Mutational analysis of a minibinder against a Calditrichota response regulator

The starting design is a 64-residue, three-helix minibinder that rests mainly by its first and third helices on a response regulator from Calditrichota.

Target sequence: MAKILIVEDEGAQRMLYEAEIADMGHQVILAKDGVEAVDLVRKQKPELVILDLMMPRMHGLEALKKVLGMNPNMPVIIHTAYSHYKDDFMSWAAEEYIVKSSDLGELKNAIKRVLAGRAKSAGGRGRR

Starting design: SFEMDLKADEEFWRYVGEAIARGENPVRAGEEFSAAFLREHGDDAREWLDILVEIARIKLRAKQ

Predicted structure:
């Protein structure tokens, strides 16, 4: 069980992702934009943030910057229709970069990988 | 413009990603790219590039 923040401005997609991730057994928090996302990270301290860069593009990237500014080690999965360079700088800056598709399997697998990695890191690296 | 932002984004990720693969400083690479891009294309993408460089700076500090 983890507390997962989903940042997505498209209402139907936000509700879909909430339902699918809650069905995995996680607590889901929703934000419709970067301003809400930053507030919720501060107040609720989610263990993982799933962020769409196409909210408009500038707002998504600013949200990423602000979230990482508050916690540089915050696990972030980028889940976006923007498909450029998923294995370049953005992969270095985020835990996973998943291109949106009709099949949520890749996103769900990324969530499992990131949360499994955090459990191991917390056991071995508790100091900041 | 939107097309200029996309061009800057594509080229930034490639340039800095390649620098990281070579073990080079991603902040310096991002600053180099940003300066050159803005000199060639003007200031349309400045705010965009500044955010990208700051993300690189944050992540570099965290990894040290």
């Amino acid at each position: 069980m983890a507390k997962i923040l989903i940042v997505e401005d498209e209402g139907a997609q936000r509700m879909l992702y909430e339902a699918e991730i809650a069905d995995m057994g996680h607590q889901v928090i929703l934000a419709k934009d970067g301003v809400e996302a930053v507030d919720l990270v501060r107040k609720q301290k989610p263990e993982l943030v799933i962020l769409d860069l196409m909210m408009p593009r500038m707002h998504g990237l600013e949200a990423l910057k602000k979230v990482l500014g508050m916690n540089p080690n915050m696990p972030v999965i980028i889940h976006t229709a923007y498909s450029h360079y998923k294995d370049d700088f953005m992969s270095w800056a985020a835990e996973e970069y998943i291109v949106k598709s009709s099949d949520l399997g890749e996103l769900k697998n990324a969530i499992k990988r990131v949360l499994a990695g955090r459990a191991k890191s917390a056991g071995g690296r508790g100091r900041r | 413009s939107f097309e200029m932002d996309l061009k800057a984004d594509e080229e930034f990720w490639r340039y800095v990603g390649e620098a990281i693969a070579r073990g080079e400083n991603p902040v310096r690479a991002g600053e180099e790219f940003s300066a050159a891009f803005l000199r060639e294309h003007g200031d349309d993408a400045r705010e965009w590039l500044d955010i990208l460089v700051e993300i690189a700076r944050i992540k570099l500090r965290a990894k040290q």

In helix 1 of the binder, Phe12 and Val16 meet target Phe89, while Trp13 lies against target Tyr85, Phe89 and Met90. Helix 3 runs across target Leu61, Lys65, Leu68 and Pro72, and all three helices touch target Trp92. All structures and binding outcomes here are computed, and none has been checked by experiment. Each variant mutates the binder and is compared with the best design so far, whose sequence changes only when a variant improves on it.

W13R with E54N gives lower predicted affinity than the starting design. The variant cannot be placed reliably on the target, so it is unclear what replaces the tryptophan's packing or the glutamate's contact with target Lys65. Neither mutation can be blamed alone.

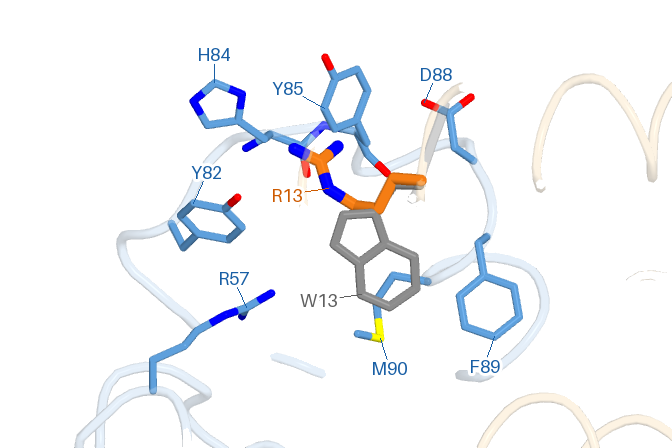
W13R is overlaid on the earlier pose near target Tyr85, Phe89 and Met90, with the old side chain gray, the new one orange and target residues blue. In every panel, a dashed line is a polar contact in that particular model; some don't hold up in repeat predictions, and the text doesn't count them.

W13N with L60Y comes out far ahead in the prediction. Asn13 gives up the tryptophan's packing against target Tyr85 and Met90, keeps target Phe89, and forms a hydrogen bond to the Met90 backbone. Binder position 60 only grazes target Trp92 before and after. A polar partner for the target backbone may explain the gain, although the mutations are not tested separately. Both are carried forward.

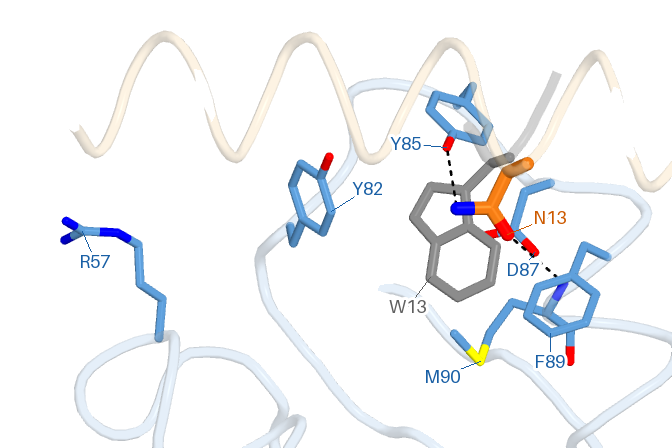
W13N is shown with target Tyr85, Phe89 and Met90.

For S1W with E54Q, the predicted effect is negative. Binder position 1 makes no lasting contact in either form, and Gln54 still lies against target Lys65. The contacts do not explain the decline, though removing a negative charge beside a lysine may contribute.

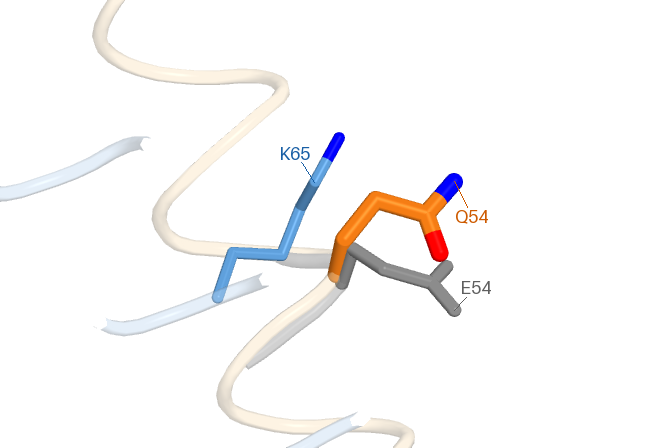
E54Q is shown beside target Lys65.

With E54A and A56L, computed binding goes down sharply, and no dependable pose emerges. Binder Glu54 had rested on target Lys65, and binder Ala56 on target Phe89. Alanine may be too short to maintain the first contact, or leucine too bulky for the second.

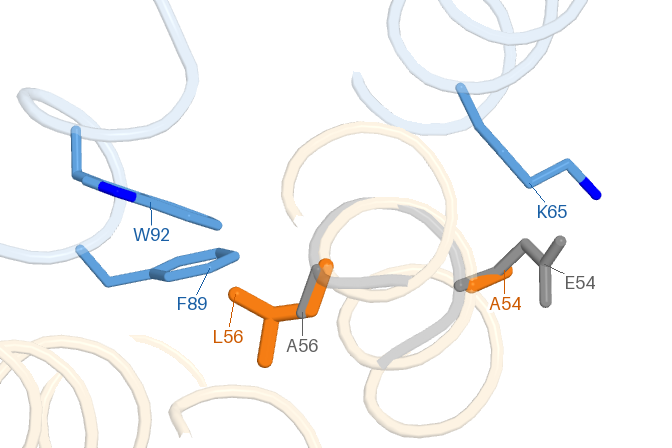
A56L and E54A are overlaid on the earlier pose near target Lys65, Phe89 and Trp92.

The variant with L52F and K59E is expected to be a much weaker binder. Phe52 adds target Met90 to the leucine's contacts. Glu59 still lies along target Leu68, Trp92 and Ala93, but loses the lysine's hydrogen bond to the backbone of target Pro72, as expected for a carboxylate that cannot donate one. Binder Ile55 also leaves target Leu61, so crowding by the new ring may share responsibility.

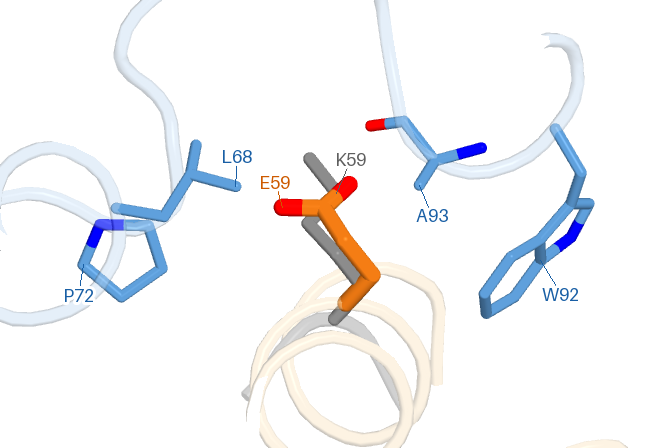
K59E is shown with target Leu68, Pro72, Trp92 and Ala93.

I58V alone has a large negative predicted effect. Valine keeps the contacts with target Leu68 and Pro72 but no longer reaches target Gly69, and binder Ile55 again parts from target Leu61. A salt bridge gained between binder Asp9 and target Arg57 does not compensate. Helix 3 appears to fit closely enough for a single carbon to matter.

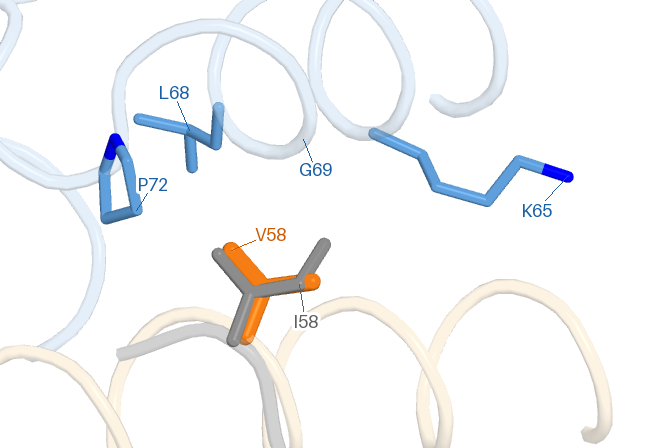
I58V is shown with target Leu68, Gly69 and Pro72.

E54W with K59L falls far behind in the prediction. Trp54 touches target Gly69 as well as Lys65, while Leu59 preserves the lysine's packing without its hydrogen bond to target Pro72. Binder Ile58 loses target Leu68. Added hydrophobic surface seems a poor exchange for these two charged side chains, though their separate costs are unknown.

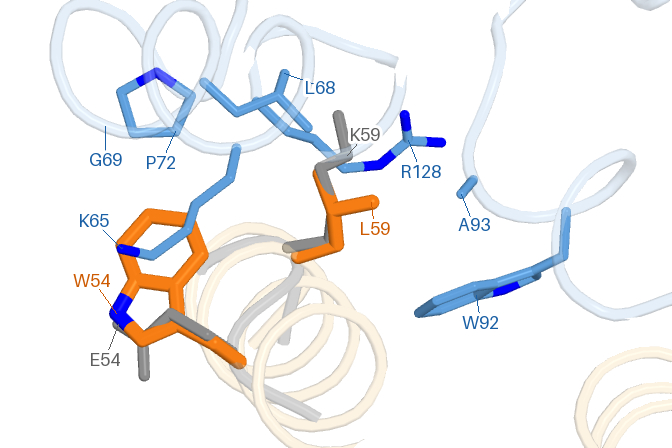
K59L and E54W are shown with target Lys65, Leu68, Gly69, Pro72 and Trp92.

E11A with P26Y lowers predicted affinity. Binder position 11 has no stable contact either way, whereas Tyr26 loses the proline's contact with target Trp92. Binder Phe12 and Val16 switch from target Phe89 to Trp92, and the hydrogen bond from binder Asn13 moves there from the backbone of target Met90. This suggests a less favorable seating of helix 1.

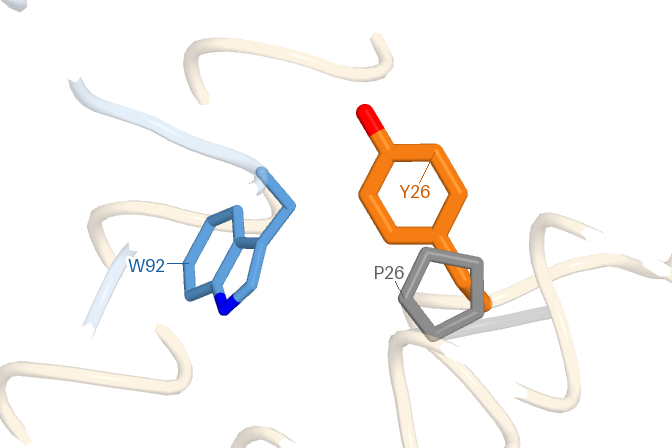
P26Y is shown near target Trp92.

With D9F, computed binding goes up. The aspartate had touched and hydrogen-bonded to target Tyr82. Phenylalanine instead packs among target Leu53, Leu61, Tyr82 and Met90, a largely nonpolar group that plausibly suits an aromatic ring better than a charge. Binder Asn13 also gains packing against target Met90, while binder Leu6 loses target Tyr82. D9F joins the best design so far.

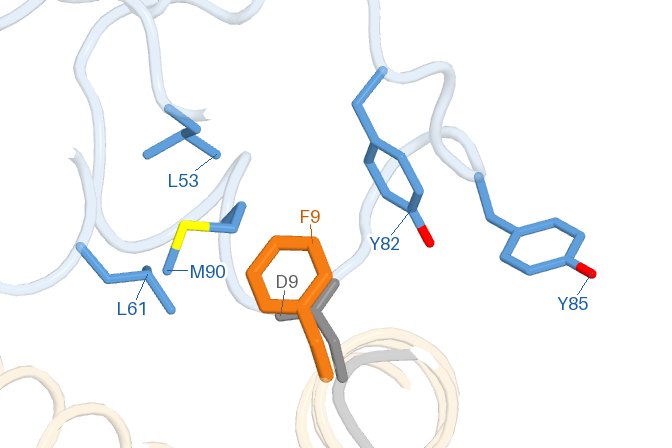
D9F is shown with target Leu53, Leu61, Tyr82 and Met90.

K59R leaves predicted affinity essentially unchanged. Arginine keeps the lysine's packing and its hydrogen bond to target Pro72, and adds another to the backbone of target Ala93. Either long, basic side chain seems able to serve here, and the lysine is retained.

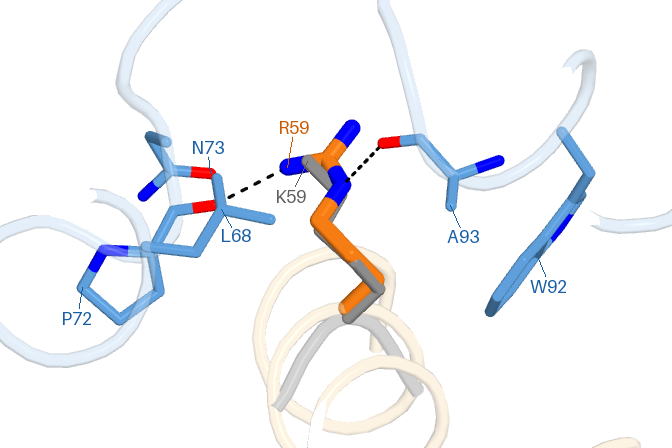
K59R is shown with target Leu68, Pro72, Trp92 and Ala93.

N13R with R14I is expected to give a stronger binder. Arg13 loses the asparagine's hydrogen bond to target Met90 but keeps the main-chain bond with target Phe89. It also forms a salt bridge with target Asp88 and hydrogen bonds to target Tyr97 and the backbone of target Ser83, a network suited to its long reach and several donors. Ile14 stays against target Tyr85 without the former hydrogen bond. Both mutations are carried forward. Arg13 was also present in the W13R and E54N variant, which suggests that E54N or the different background caused that earlier loss.

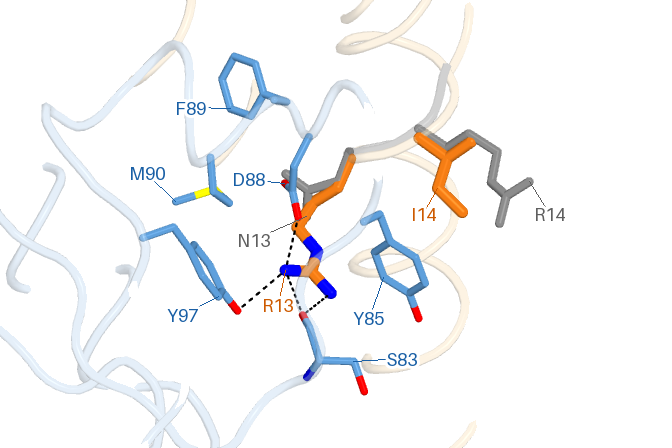
N13R and R14I are shown with target Ser83, Tyr85, Asp88 and Tyr97.

R13D with I14R comes out behind in the prediction. Asp13 finds hydrogen bonds to target His84 and the backbone of target Phe89 and Met90, but the salt bridge gives way to a likely repulsion from target Asp88. The bonds to target Ser83 and Tyr97 disappear, while binder position 14 remains on target Tyr85.

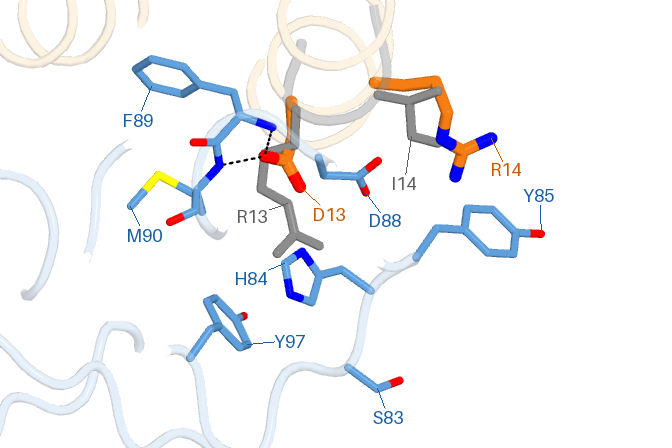
R13D and I14R are shown with target His84, Tyr85, Asp88 and Met90.

Pairing R13Q with I14R has a negative predicted effect. Gln13 hydrogen-bonds to the backbone of target Met90, as asparagine did, but lacks the salt bridge and the links to target Ser83 and Tyr97. Binder Arg14 still meets target Tyr85. Simply avoiding a like charge does not appear sufficient.

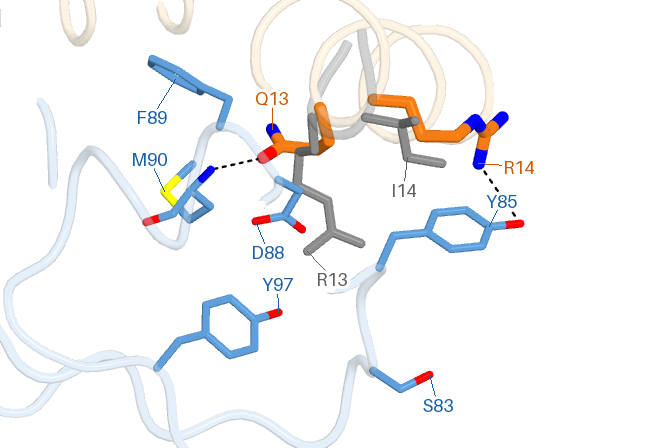
R13Q and I14R are shown with target Tyr85, Asp88, Phe89 and Met90.

K63R comes out about level in the prediction. Arginine lies against target Trp92 as lysine does and adds a hydrogen bond to its backbone. That bond brings no evident benefit, perhaps because water competes for it, and the binder keeps Lys63.

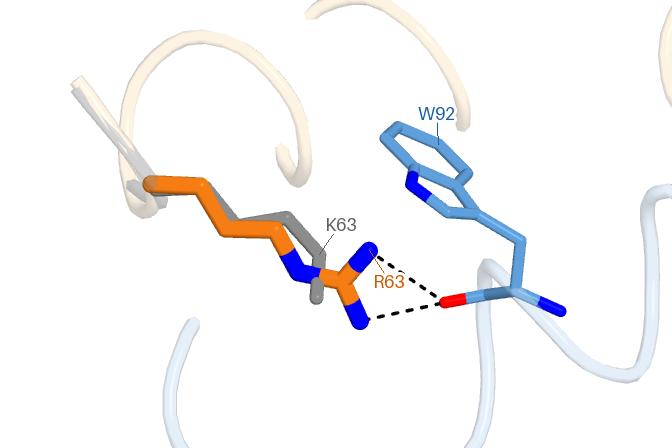
K63R is shown beside target Trp92.

With R13Q alone, predicted affinity is lower. Glutamine offers target Asp88 a neutral hydrogen bond in place of the salt bridge, and the bonds to target Ser83 and Tyr97 are lost again. Because binder Ile14 is unchanged, this variant isolates the advantage of arginine over glutamine. The isoleucine's own contribution remains unresolved.

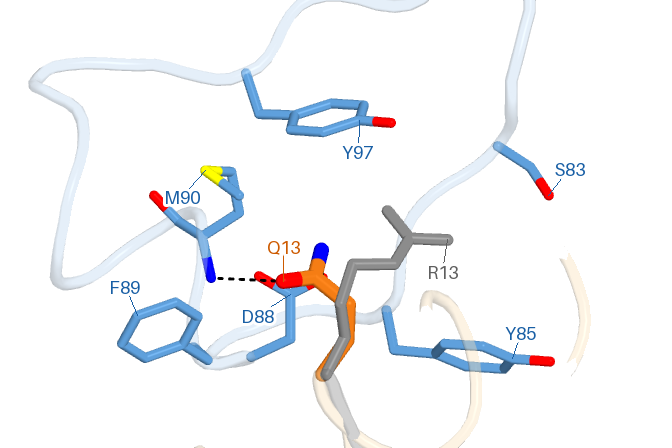
R13Q is shown with target Ser83, Asp88, Met90 and Tyr97.

F12N with A62S sends computed binding down steeply. Asn12 hardly reaches target Phe89, against which the phenylalanine had packed, while binder Ser62 makes firmer contact with target Pro72 than alanine did. Loss of the contact between aromatic rings is the likelier cause, although the serine cannot be excluded.

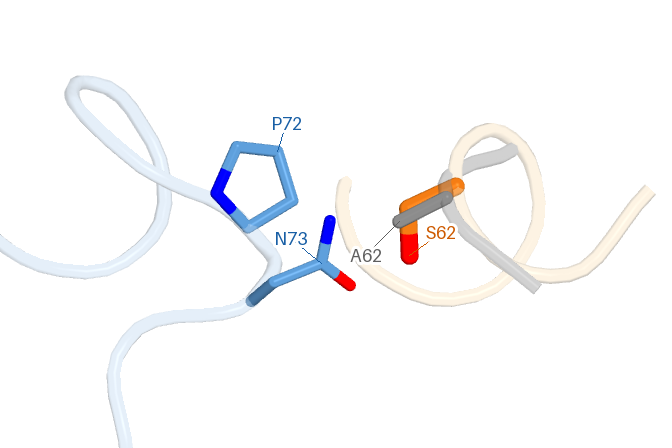
A62S is shown with target Pro72 and Asn73.

For I14L with P26Y, predicted affinity is much lower. Leu14 leaves target Tyr85 and only brushes target Asp87, while binder Tyr26 this time maintains contact with target Trp92. Binder Phe9 trades target Met58 and Tyr82 for Leu53 and Met54, and binder Arg13 loses its bond to target Ser83. Helix 1 appears to shift, as in the other P26Y variant, but either mutation could be responsible.

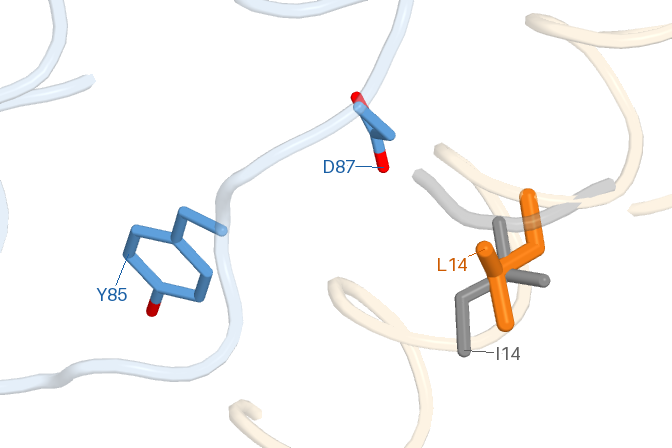
I14L is shown with target Tyr85 and Asp87.

E54L alone is expected to make a far weaker binder. The glutamate had lain against target Lys65, and with leucine the complex has no reliable pose. Every variant that replaces binder Glu54 fares worse, and this one isolates the position. Charge complementarity with the lysine is a reasonable inference, although the modelled contact is packing rather than a salt bridge.

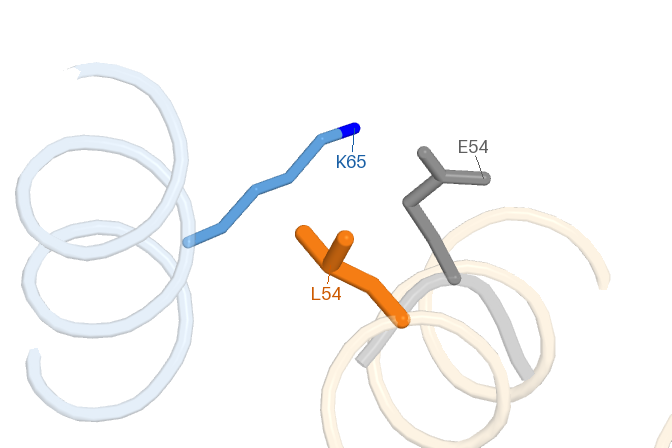
E54L is shown near target Lys65.

The best design overall carries D9F, W13R, R14I and L60Y relative to the start. It comes out far ahead of the starting design in the prediction, and its interface is modelled with confidence.

Final design: SFEMDLKAFEEFRIYVGEAIARGENPVRAGEEFSAAFLREHGDDAREWLDILVEIARIKYRAKQ

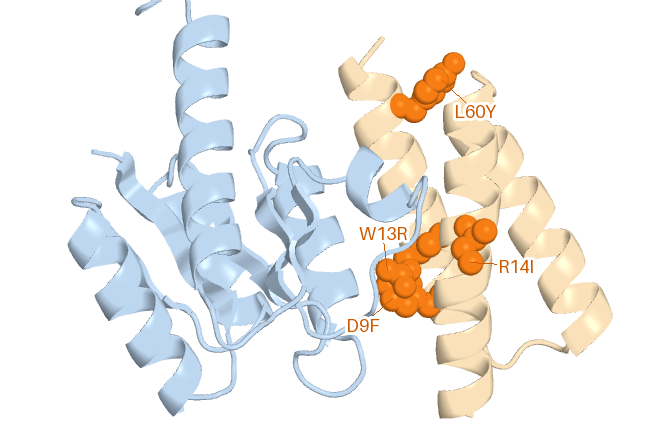
The final complex is shown with the target pale blue, the binder pale orange and the side chains that differ from the start as orange spheres.

On helix 1 of the binder, the predictions favor an aromatic ring at position 9 among target Met58, Leu61, Tyr82 and Met90, and probably another at position 12 against target Phe89. Position 13 does best with arginine, which pairs with target Asp88 and reaches target Ser83 and Tyr97, accompanied by isoleucine at position 14 on target Tyr85. On helix 3, they favor glutamate at position 54 beside target Lys65, isoleucine at 58 against target Leu68 and Pro72, and lysine or arginine at 59 to donate a hydrogen bond to the target backbone. Either basic residue also serves at binder position 63.

The predictions argue against shortening binder Ile58, replacing Glu54, or exchanging Arg13 for glutamine. With less certainty, because the mutations come in pairs, they also disfavor an acid at binder position 13, tyrosine at 26, larger side chains at 52 and 56, and a side chain at 59 that cannot donate a hydrogen bond.